Designing a nanobody against an Hpt domain

The nanobody in this study covers a mostly helical surface on an Hpt domain-containing protein from Desulfobulbus sp. A glutamate and a lysine sit at one side, next to a broad, largely nonpolar patch where several helices meet. Every structure and binding effect described here comes from computation, and none has been measured.

Target sequence: MKGQTYRQTIRDHLASAYLLTEEKIDAVLPAFLDTLLAHMLRLEKNLADNDLEQLAKSGHVLKGALLNLGLHELADMAHAIEQCCATPATVPELPQQVSRLRTEIASFTRQAPRRTKQR

Starting nanobody: DVQLVESGGGLVQAGGSLGLSCAASGTTSRILYMGWYRQAPGKQREMVATSTNDGNTRYADSAKGRFTISRDNAKNTVYLQMNSLKPEDTAVYYCNYVSWLRFFRLSEYWGQGTQVTVSS

This is the structural model for those sequences.
């Protein structure tokens, strides 16, 4: 349910920002979602490597990606991760913060098999 | 910047065939959508056939069974083979590309159009 709401938010944003038809949005959306997931996975790798400098950078990149897709609430979560990297007392919160963001992003980037026979 | 160049239009008798092509020039490595549209005099522009980067194709009902879209990704070129042409297919045909510029930014490009005239 959340994943469908996020996808609709992205679609509405792309339609208004680029004046794209639904068909064109359908054509571009998979590439955007795959790339967003790749940024999320990079963030998780940086956390697992305990590399706070790269984690902050990947958080900044992910924030920008989420803003460009119209996902402001998720961009705020990525921003919070970036801020935690800069605040030593909050560093222990990073695993939970990254996990929450992963859960939200996974809700709309995991794809069912494509239905090519509807062509 | 990307520029689209259409070719293959012309005059043909009803029942005949034409092949259109549209080549993109410039630095275009992430074309996500290629499509053919047409506009007859006094009518709105309409989709004819589309092809996405994942290989899916779609056709307008008026084109199904008669027209075939194909693409050559190495040349950034889209083709439209039009068979069994009818006078109602008379229109200016436009190609349309949607490309990924960088990060999560898109750009849409249109060709100048090529005239297709089908005489009875």
């Amino acid at each position: 349910m959340k994943g469908q709401t996020y996808r609709q938010t992205i679609r509405d944003h792309l339609a208004s920002a680029y004046l794209l038809t639904e068909e064109k949005i359908d054509a571009v959306l998979p590439a955007f979602l795959d790339t967003l997931l790749a940024h999320m996975l990079r963030l998780e790798k940086n956390l697992a490597d305990n590399d706070l400098e790269q984690l902050a950078k990947s958080g900044h990149v992910l924030k920008g990606a989420l803003l460009n897709l119209g996902l402001h609430e998720l961009a705020d979560m990525a921003h919070a991760i970036e801020q935690c990297c800069a605040t030593p007392a909050t560093v222990p919160e990073l695993p939970q913060q990254v996990s929450r963001l992963r859960t939200e992003i996974a809700s709309f980037t995991r794809q069912a098999p494509r239905r090519t026979k509807q062509r | 910047d990307v520029q689209l160049v259409e070719s293959g239009g012309g005059l043909v008798q009803a029942g005949g065939s034409l092949g259109l092509s549209c080549a993109a020039s410039g630095t275009t490595s992430r074309i996500l959508y290629m499509g053919w549209y047409r506009q007859a005099p006094g009518k709105q522009r309409e989709m004819v056939a589309t092809s996405t980067n994942d290989g899916n194709t779609r056709y307008a009902d008026s084109a199904k069974g008669r027209f075939t879209i194909s693409r050559d990704n190495a040349k950034n070129t889209v083709y439209l083979q039009m068979n069994s042409l009818k006078p109602e297919d008379t229109a200016v045909y436009y190609c349309n590309y949607v490309s990924w510029l960088r990060f999560f930014r898109l750009s849409e490009y249109w060709g100048q159009g090529t005239q297709v005239t089908v005489s009875s």

Residues are numbered sequentially along each chain, without an antibody numbering scheme. All mutations are in the nanobody. Each variant is built from and compared with the parent sequence, meaning the best design up to that point.

1. What happens with Leu32 to Lys and Leu106 to Phe? Leu32 in CDR1 rests on target Val28. Leu106 in CDR3 lies against target Tyr18, Val28 and Phe32, and its backbone hydrogen-bonds to Tyr18. Prediction: a large loss, with no reliable binding mode. A charge beside nonpolar Val28 or a bulkier ring at 106 could be responsible. The parent stays.

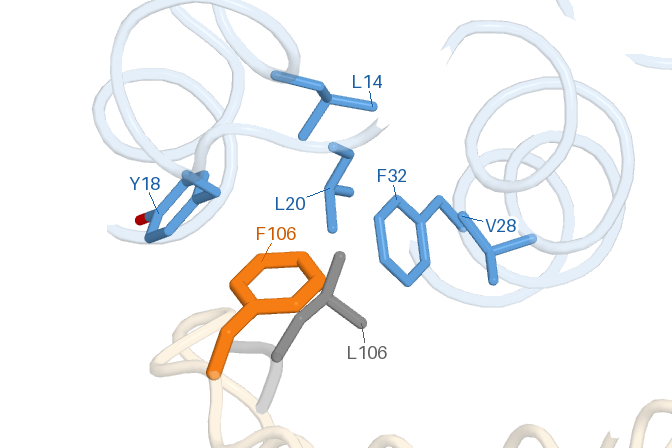
Leu106 to Phe near target Tyr18, Val28 and Phe32, with the old side chain gray, the new one orange and target residues blue. Only one of the repeated predictions is pictured each time, with dashes for its possible hydrogen bonds; some don't hold up in repeat predictions, and the text doesn't count them.

2. How does Phe104 to Leu fare? This CDR3 ring sits among target Phe32, Thr35, Leu36, His39, Ala65 and Leu69. Prediction: computed binding goes down sharply, and the mutation is dropped. The nanobody's placement becomes uncertain, so contacts cannot explain why a smaller hydrophobic residue does poorly in this sequence.

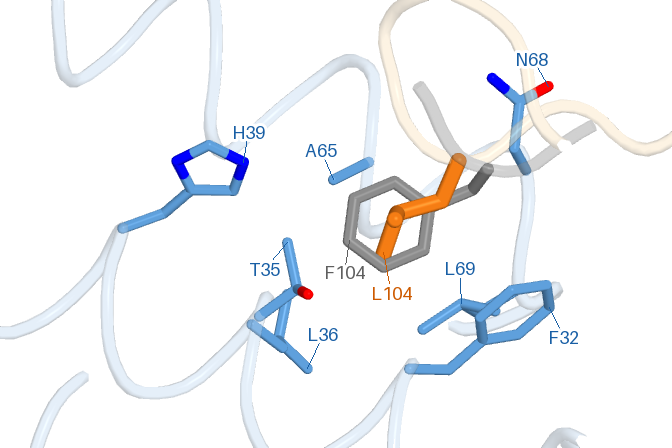
Phe104 to Leu among target Phe32, Leu36, His39 and Leu69.

3. What about Thr50 to Ile with Arg105 to Lys? Thr50 in CDR2 hydrogen-bonds to target Glu23, while Arg105 in CDR3 only grazes target Tyr18 and Phe32. Prediction: the variant ranks far lower and is discarded. No dependable complex emerges. Isoleucine lacks the hydroxyl that bonds to Glu23, which may matter, but the two effects cannot be separated.

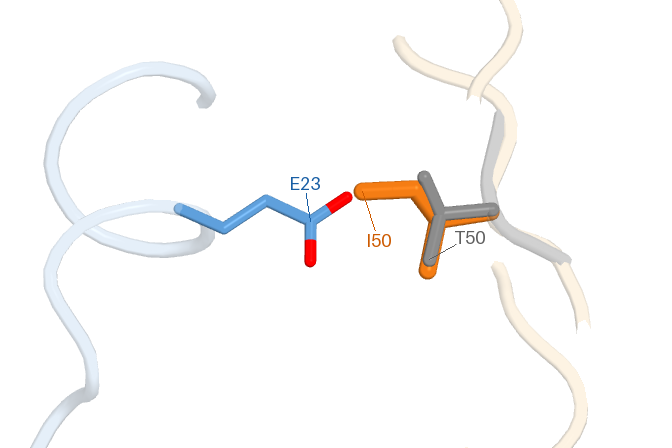
Thr50 to Ile beside target Glu23, with the variant overlaid on the parent's pose.

4. What does Leu106 to Pro do? The leucine touches target Tyr18, Val28 and Phe32 and makes the backbone hydrogen bond to Tyr18. Prediction: proline is expected to reduce affinity, so leucine remains. The new ring meets target Leu14, Tyr18, Leu20 and Phe32 but loses Val28 and the hydrogen bond. Proline has no backbone NH to donate, a cost its new packing may not repay in this parent.

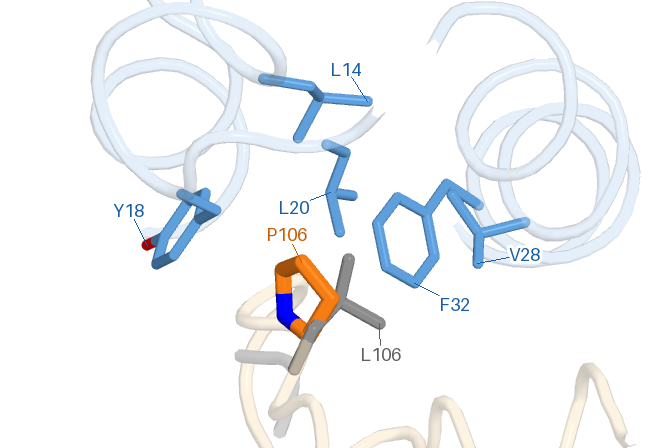
Leu106 to Pro near target Leu14, Tyr18, Leu20, Val28 and Phe32.

5. How do Trp100 to Met and Phe104 to Leu work together? In CDR3, Trp100 covers target Ala31, Phe32 and Thr35, and Phe104 occupies the neighboring patch around Leu36 and Leu69. Prediction: a gain, and both mutations enter the parent sequence. Met100 keeps target Phe32 and Thr35, and Leu104 keeps all the old partners except His39. Nanobody Arg105 now reaches target Asn68 and Leu106 reaches Leu20, though Thr50 loses its bond to Glu23. Since Leu104 alone ranked far lower, flexible methionine may let the loop settle in a way that suits it.

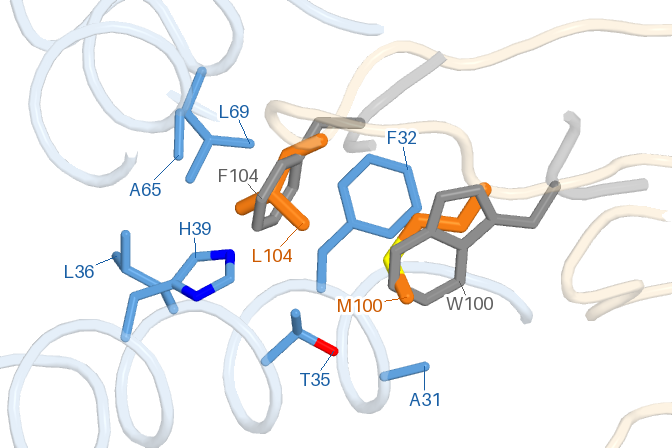
Trp100 to Met and Phe104 to Leu against target Phe32, Thr35, Leu36 and Leu69.

6. What follows from Phe103 to Tyr, Leu104 to Phe and Leu106 to Asp? Phe103 in CDR3 lies on target His60, Val61 and Gly64, with a backbone hydrogen bond to Asn68. Leu104 sits by target Leu36 and Leu69, and Leu106 by Tyr18, Leu20 and Phe32. Prediction: a large loss that leaves the parent unchanged. The model finds no trustworthy pose. Burying aspartate among nonpolar groups is a plausible cost, but any of the three could contribute.

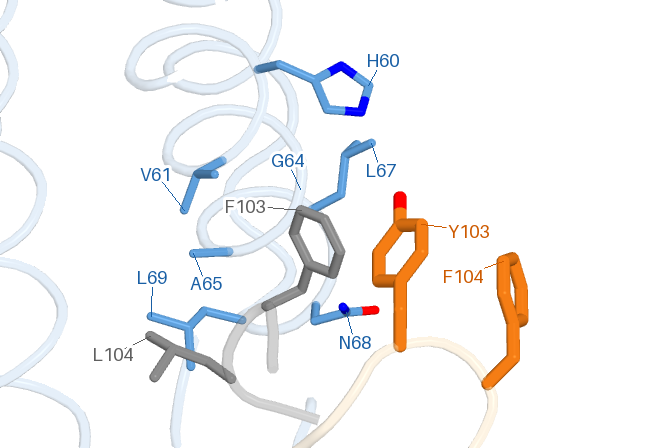
Phe103 to Tyr and Leu104 to Phe near target Val61, Gly64, Asn68 and Leu69, overlaid on the parent's pose.

7. Where do Thr50 to Ile, Arg105 to Lys and Leu106 to Tyr lead? Thr50 now only brushes target Glu23, Arg105 leans on Asn68, and Leu106 contacts Tyr18, Leu20 and Phe32. Prediction: computed binding goes down, and none is kept. Ile50 and Lys105 make only glancing contacts. Tyr106 retains the leucine's neighbors but not its backbone bond to target Tyr18. The looser hold on Asn68 and Tyr18 may share the blame.

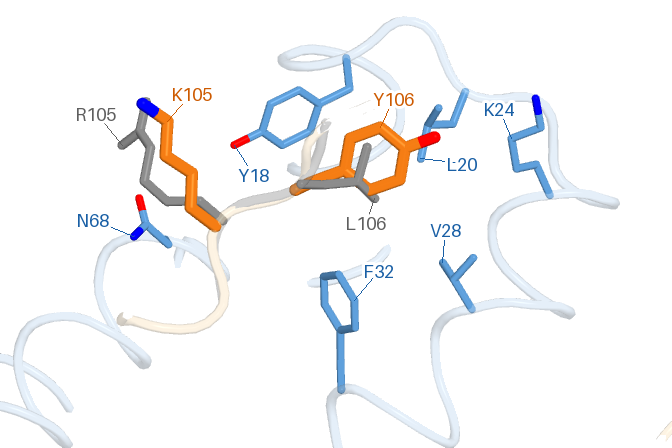
Leu106 to Tyr and Arg105 to Lys near target Tyr18, Leu20, Phe32 and Asn68.

8. What is the effect of Val98 to Ile? This CDR3 valine is just within reach of target Lys24 and Val28. Prediction: the mutation is expected to enhance affinity and joins the parent sequence. Isoleucine presses against both residues. Its extra carbon probably fills a small gap beside the valine and the lysine's hydrocarbon stem.

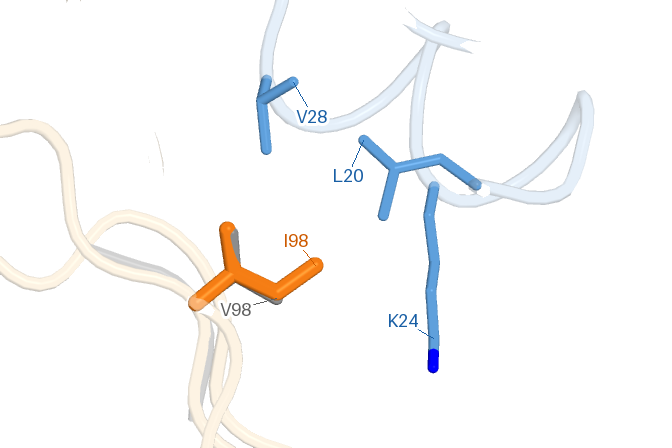
Val98 to Ile next to target Lys24 and Val28.

9. How does Phe103 to Ile compare? The ring spans target His60, Val61 and Gly64, while the backbone bonds to Asn68. Prediction: isoleucine ranks far lower, and phenylalanine stays. The backbone bond survives, but all three packing contacts vanish, and nanobody Tyr33 loses a hydrogen bond to target Glu23. Glycine leaves an open stretch of helix that a flat ring likely covers better than a short, branched side chain.

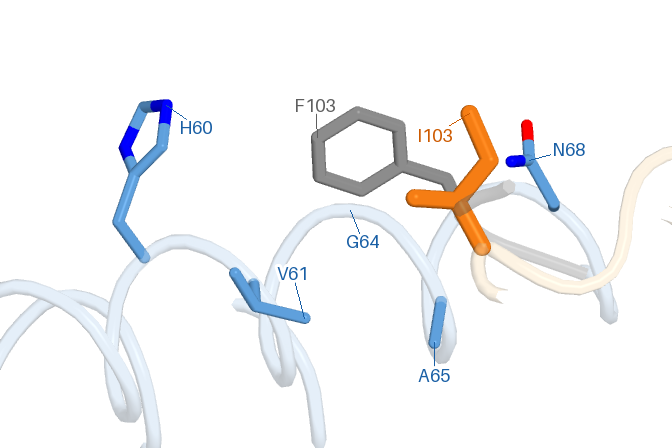
Phe103 to Ile beside target His60, Val61, Gly64 and Asn68.

10. What happens with Glu108 to Lys? This CDR3 glutamate forms a salt bridge with target Lys24. Prediction: a loss, so the glutamate is retained. Lys108 touches target Leu20 and hydrogen-bonds to the Tyr18 backbone. These contacts apparently do not make up for giving up the salt bridge and bringing like charges together.

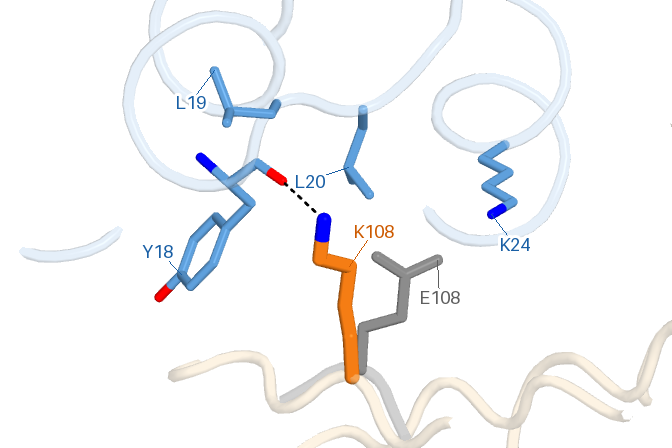
Glu108 to Lys near target Tyr18, Leu20 and Lys24.

11. What does Arg105 to Tyr change? The arginine rests against target Asn68. Prediction: computed binding goes down, and the parent stands. Tyrosine rests on the same residue, so the contacts offer no explanation.

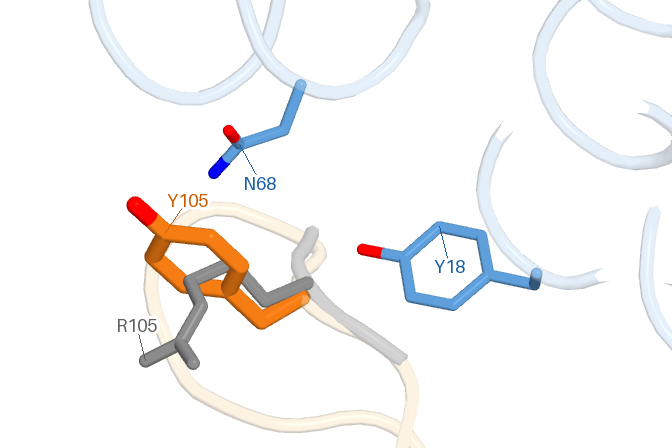
Arg105 to Tyr near target Tyr18 and Asn68.

12. How does Glu108 to Arg fare? The starting point is again the salt bridge to target Lys24. Prediction: arginine is expected to reduce affinity greatly and is not kept. Like lysine, it reaches target Leu20 and the Tyr18 backbone, but nanobody Tyr33 also loses hold of target Glu23 and Ala27. Both results suggest that this position prefers a negative charge.

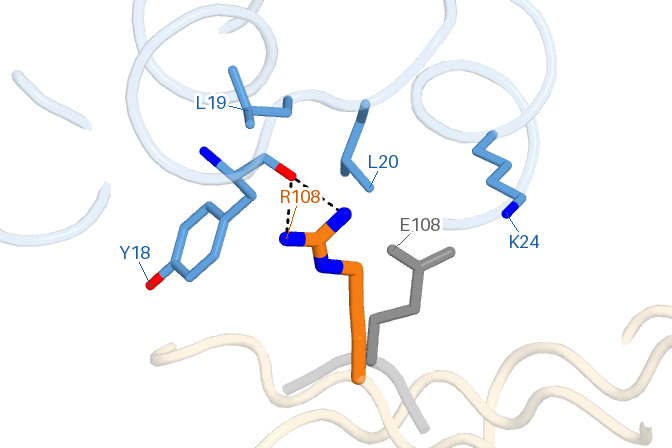
Glu108 to Arg near target Tyr18, Leu20 and Lys24.

13. What about Arg102 to Gly with Leu104 to Pro? Arg102 in CDR3 skims target Val61, and Leu104 contacts Phe32, Thr35, Leu36, Ala65 and Leu69. Prediction: the pair ranks lower and is set aside. Gly102 makes no lasting contact, and Pro104 trades target Thr35 and Leu36 for Asn68. Nanobody Phe103 leaves target His60 and Val61 for Phe32, Thr35 and Leu36. Both new residues alter backbone flexibility, so they may reshape the loop unfavorably.

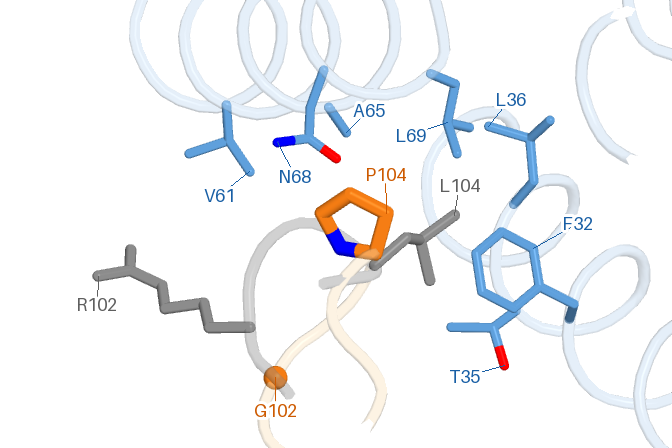
Arg102 to Gly and Leu104 to Pro near target Phe32, Leu36, Val61 and Asn68.

14. What does Leu104 to Phe do by itself? The leucine nestles among target Phe32, Thr35, Leu36, Ala65 and Leu69. Prediction: a large loss, and leucine stays. The ring touches the same residues, but nanobody Phe103, Arg105 and Leu106 lose target His60, Asn68 and Leu20, respectively. With Met100 in place, the larger side chain seems to displace its loop neighbors.

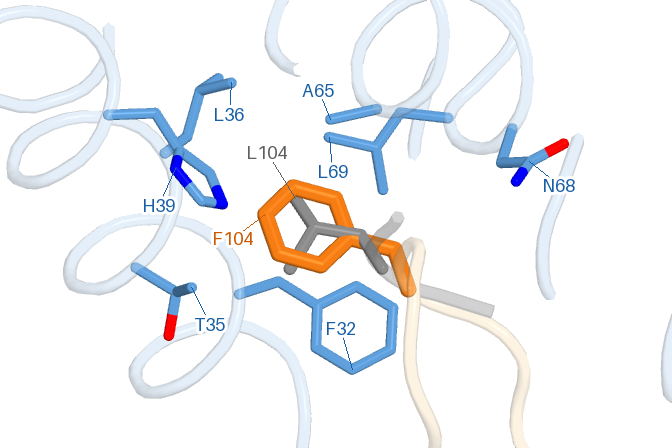
Leu104 to Phe among target Phe32, Thr35, Leu36, Ala65 and Leu69.

15. How do Thr52 to Val, Asn56 to Ser and Leu106 to Pro combine? In CDR2, Thr52 sits on target Ala27 and Asn56 has no regular partner. Leu106 contacts target Tyr18, Leu20 and Phe32, with its backbone bond to Tyr18. Prediction: computed binding goes up, and all three are carried forward. Val52 stays on Ala27, perhaps a better nonpolar match, while Ser56 remains clear of the target. Pro106 gives up Leu20 and the hydrogen bond but adds Leu14. Nanobody Arg105 gains target Tyr18, and Glu108 gains Leu20. No single mutation can take the credit, particularly as proline alone ranked lower in an earlier parent.

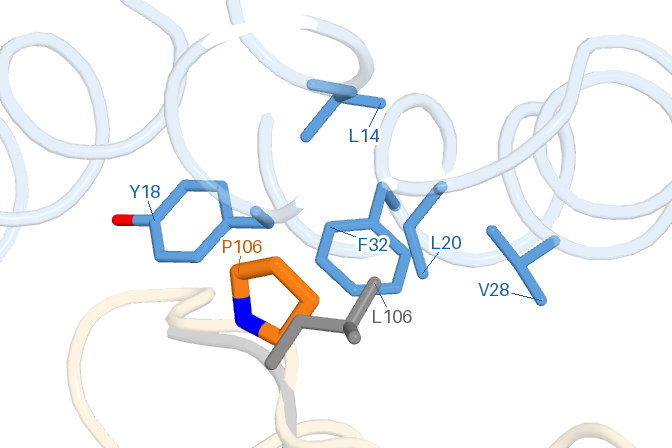
Leu106 to Pro beside target Leu14, Tyr18, Leu20 and Phe32.

16. What does Leu104 to Phe do in this parent? The leucine still contacts target Phe32, Thr35, Leu36, Ala65 and Leu69. Prediction: the variant ranks far lower, leaving the parent in place. The ring adds target His39, but nanobody Phe103 again loses target His60, and Arg105 loses Asn68. The extra reach appears to cost the surrounding loop its fit.

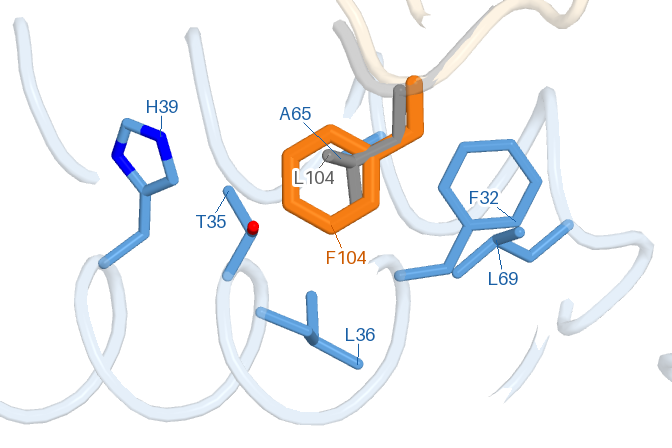
Leu104 to Phe among target Phe32, Leu36, His39 and Leu69.

The best design overall is variant 15, which ranks far above the start and has a confidently modelled interface. It carries Thr52 to Val, Asn56 to Ser, Val98 to Ile, Trp100 to Met, Phe104 to Leu and Leu106 to Pro.

Final nanobody: DVQLVESGGGLVQAGGSLGLSCAASGTTSRILYMGWYRQAPGKQREMVATSVNDGSTRYADSAKGRFTISRDNAKNTVYLQMNSLKPEDTAVYYCNYISMLRFLRPSEYWGQGTQVTVSS

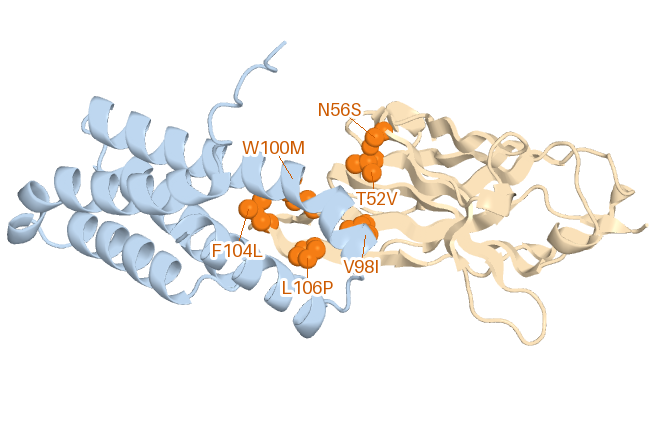
The final complex, with the target pale blue, the nanobody pale orange and side chains that differ from the start as orange spheres.

What does this target want from a binder? The predictions favor a hydrophobic CDR3 whose residues fit as a group: isoleucine at 98 against target Lys24 and Val28, methionine at 100 paired with leucine at 104 around target Phe32, and phenylalanine at 103 over target His60, Val61 and Gly64. Position 106 suits a compact nonpolar residue, with proline favored only alongside other changes, and arginine is preferred at 105.

At the charged edge, the predictions favor glutamate at 108 facing target Lys24. In the final model, nanobody Asn96 also bonds to that lysine, while Tyr33 and Arg58 engage target Glu23. The predictions argue against a positive charge at 108, isoleucine at 103, and phenylalanine at 104 once methionine occupies 100. Charged or aromatic residues at 106 also fare poorly, though they appear only in combination with other mutations.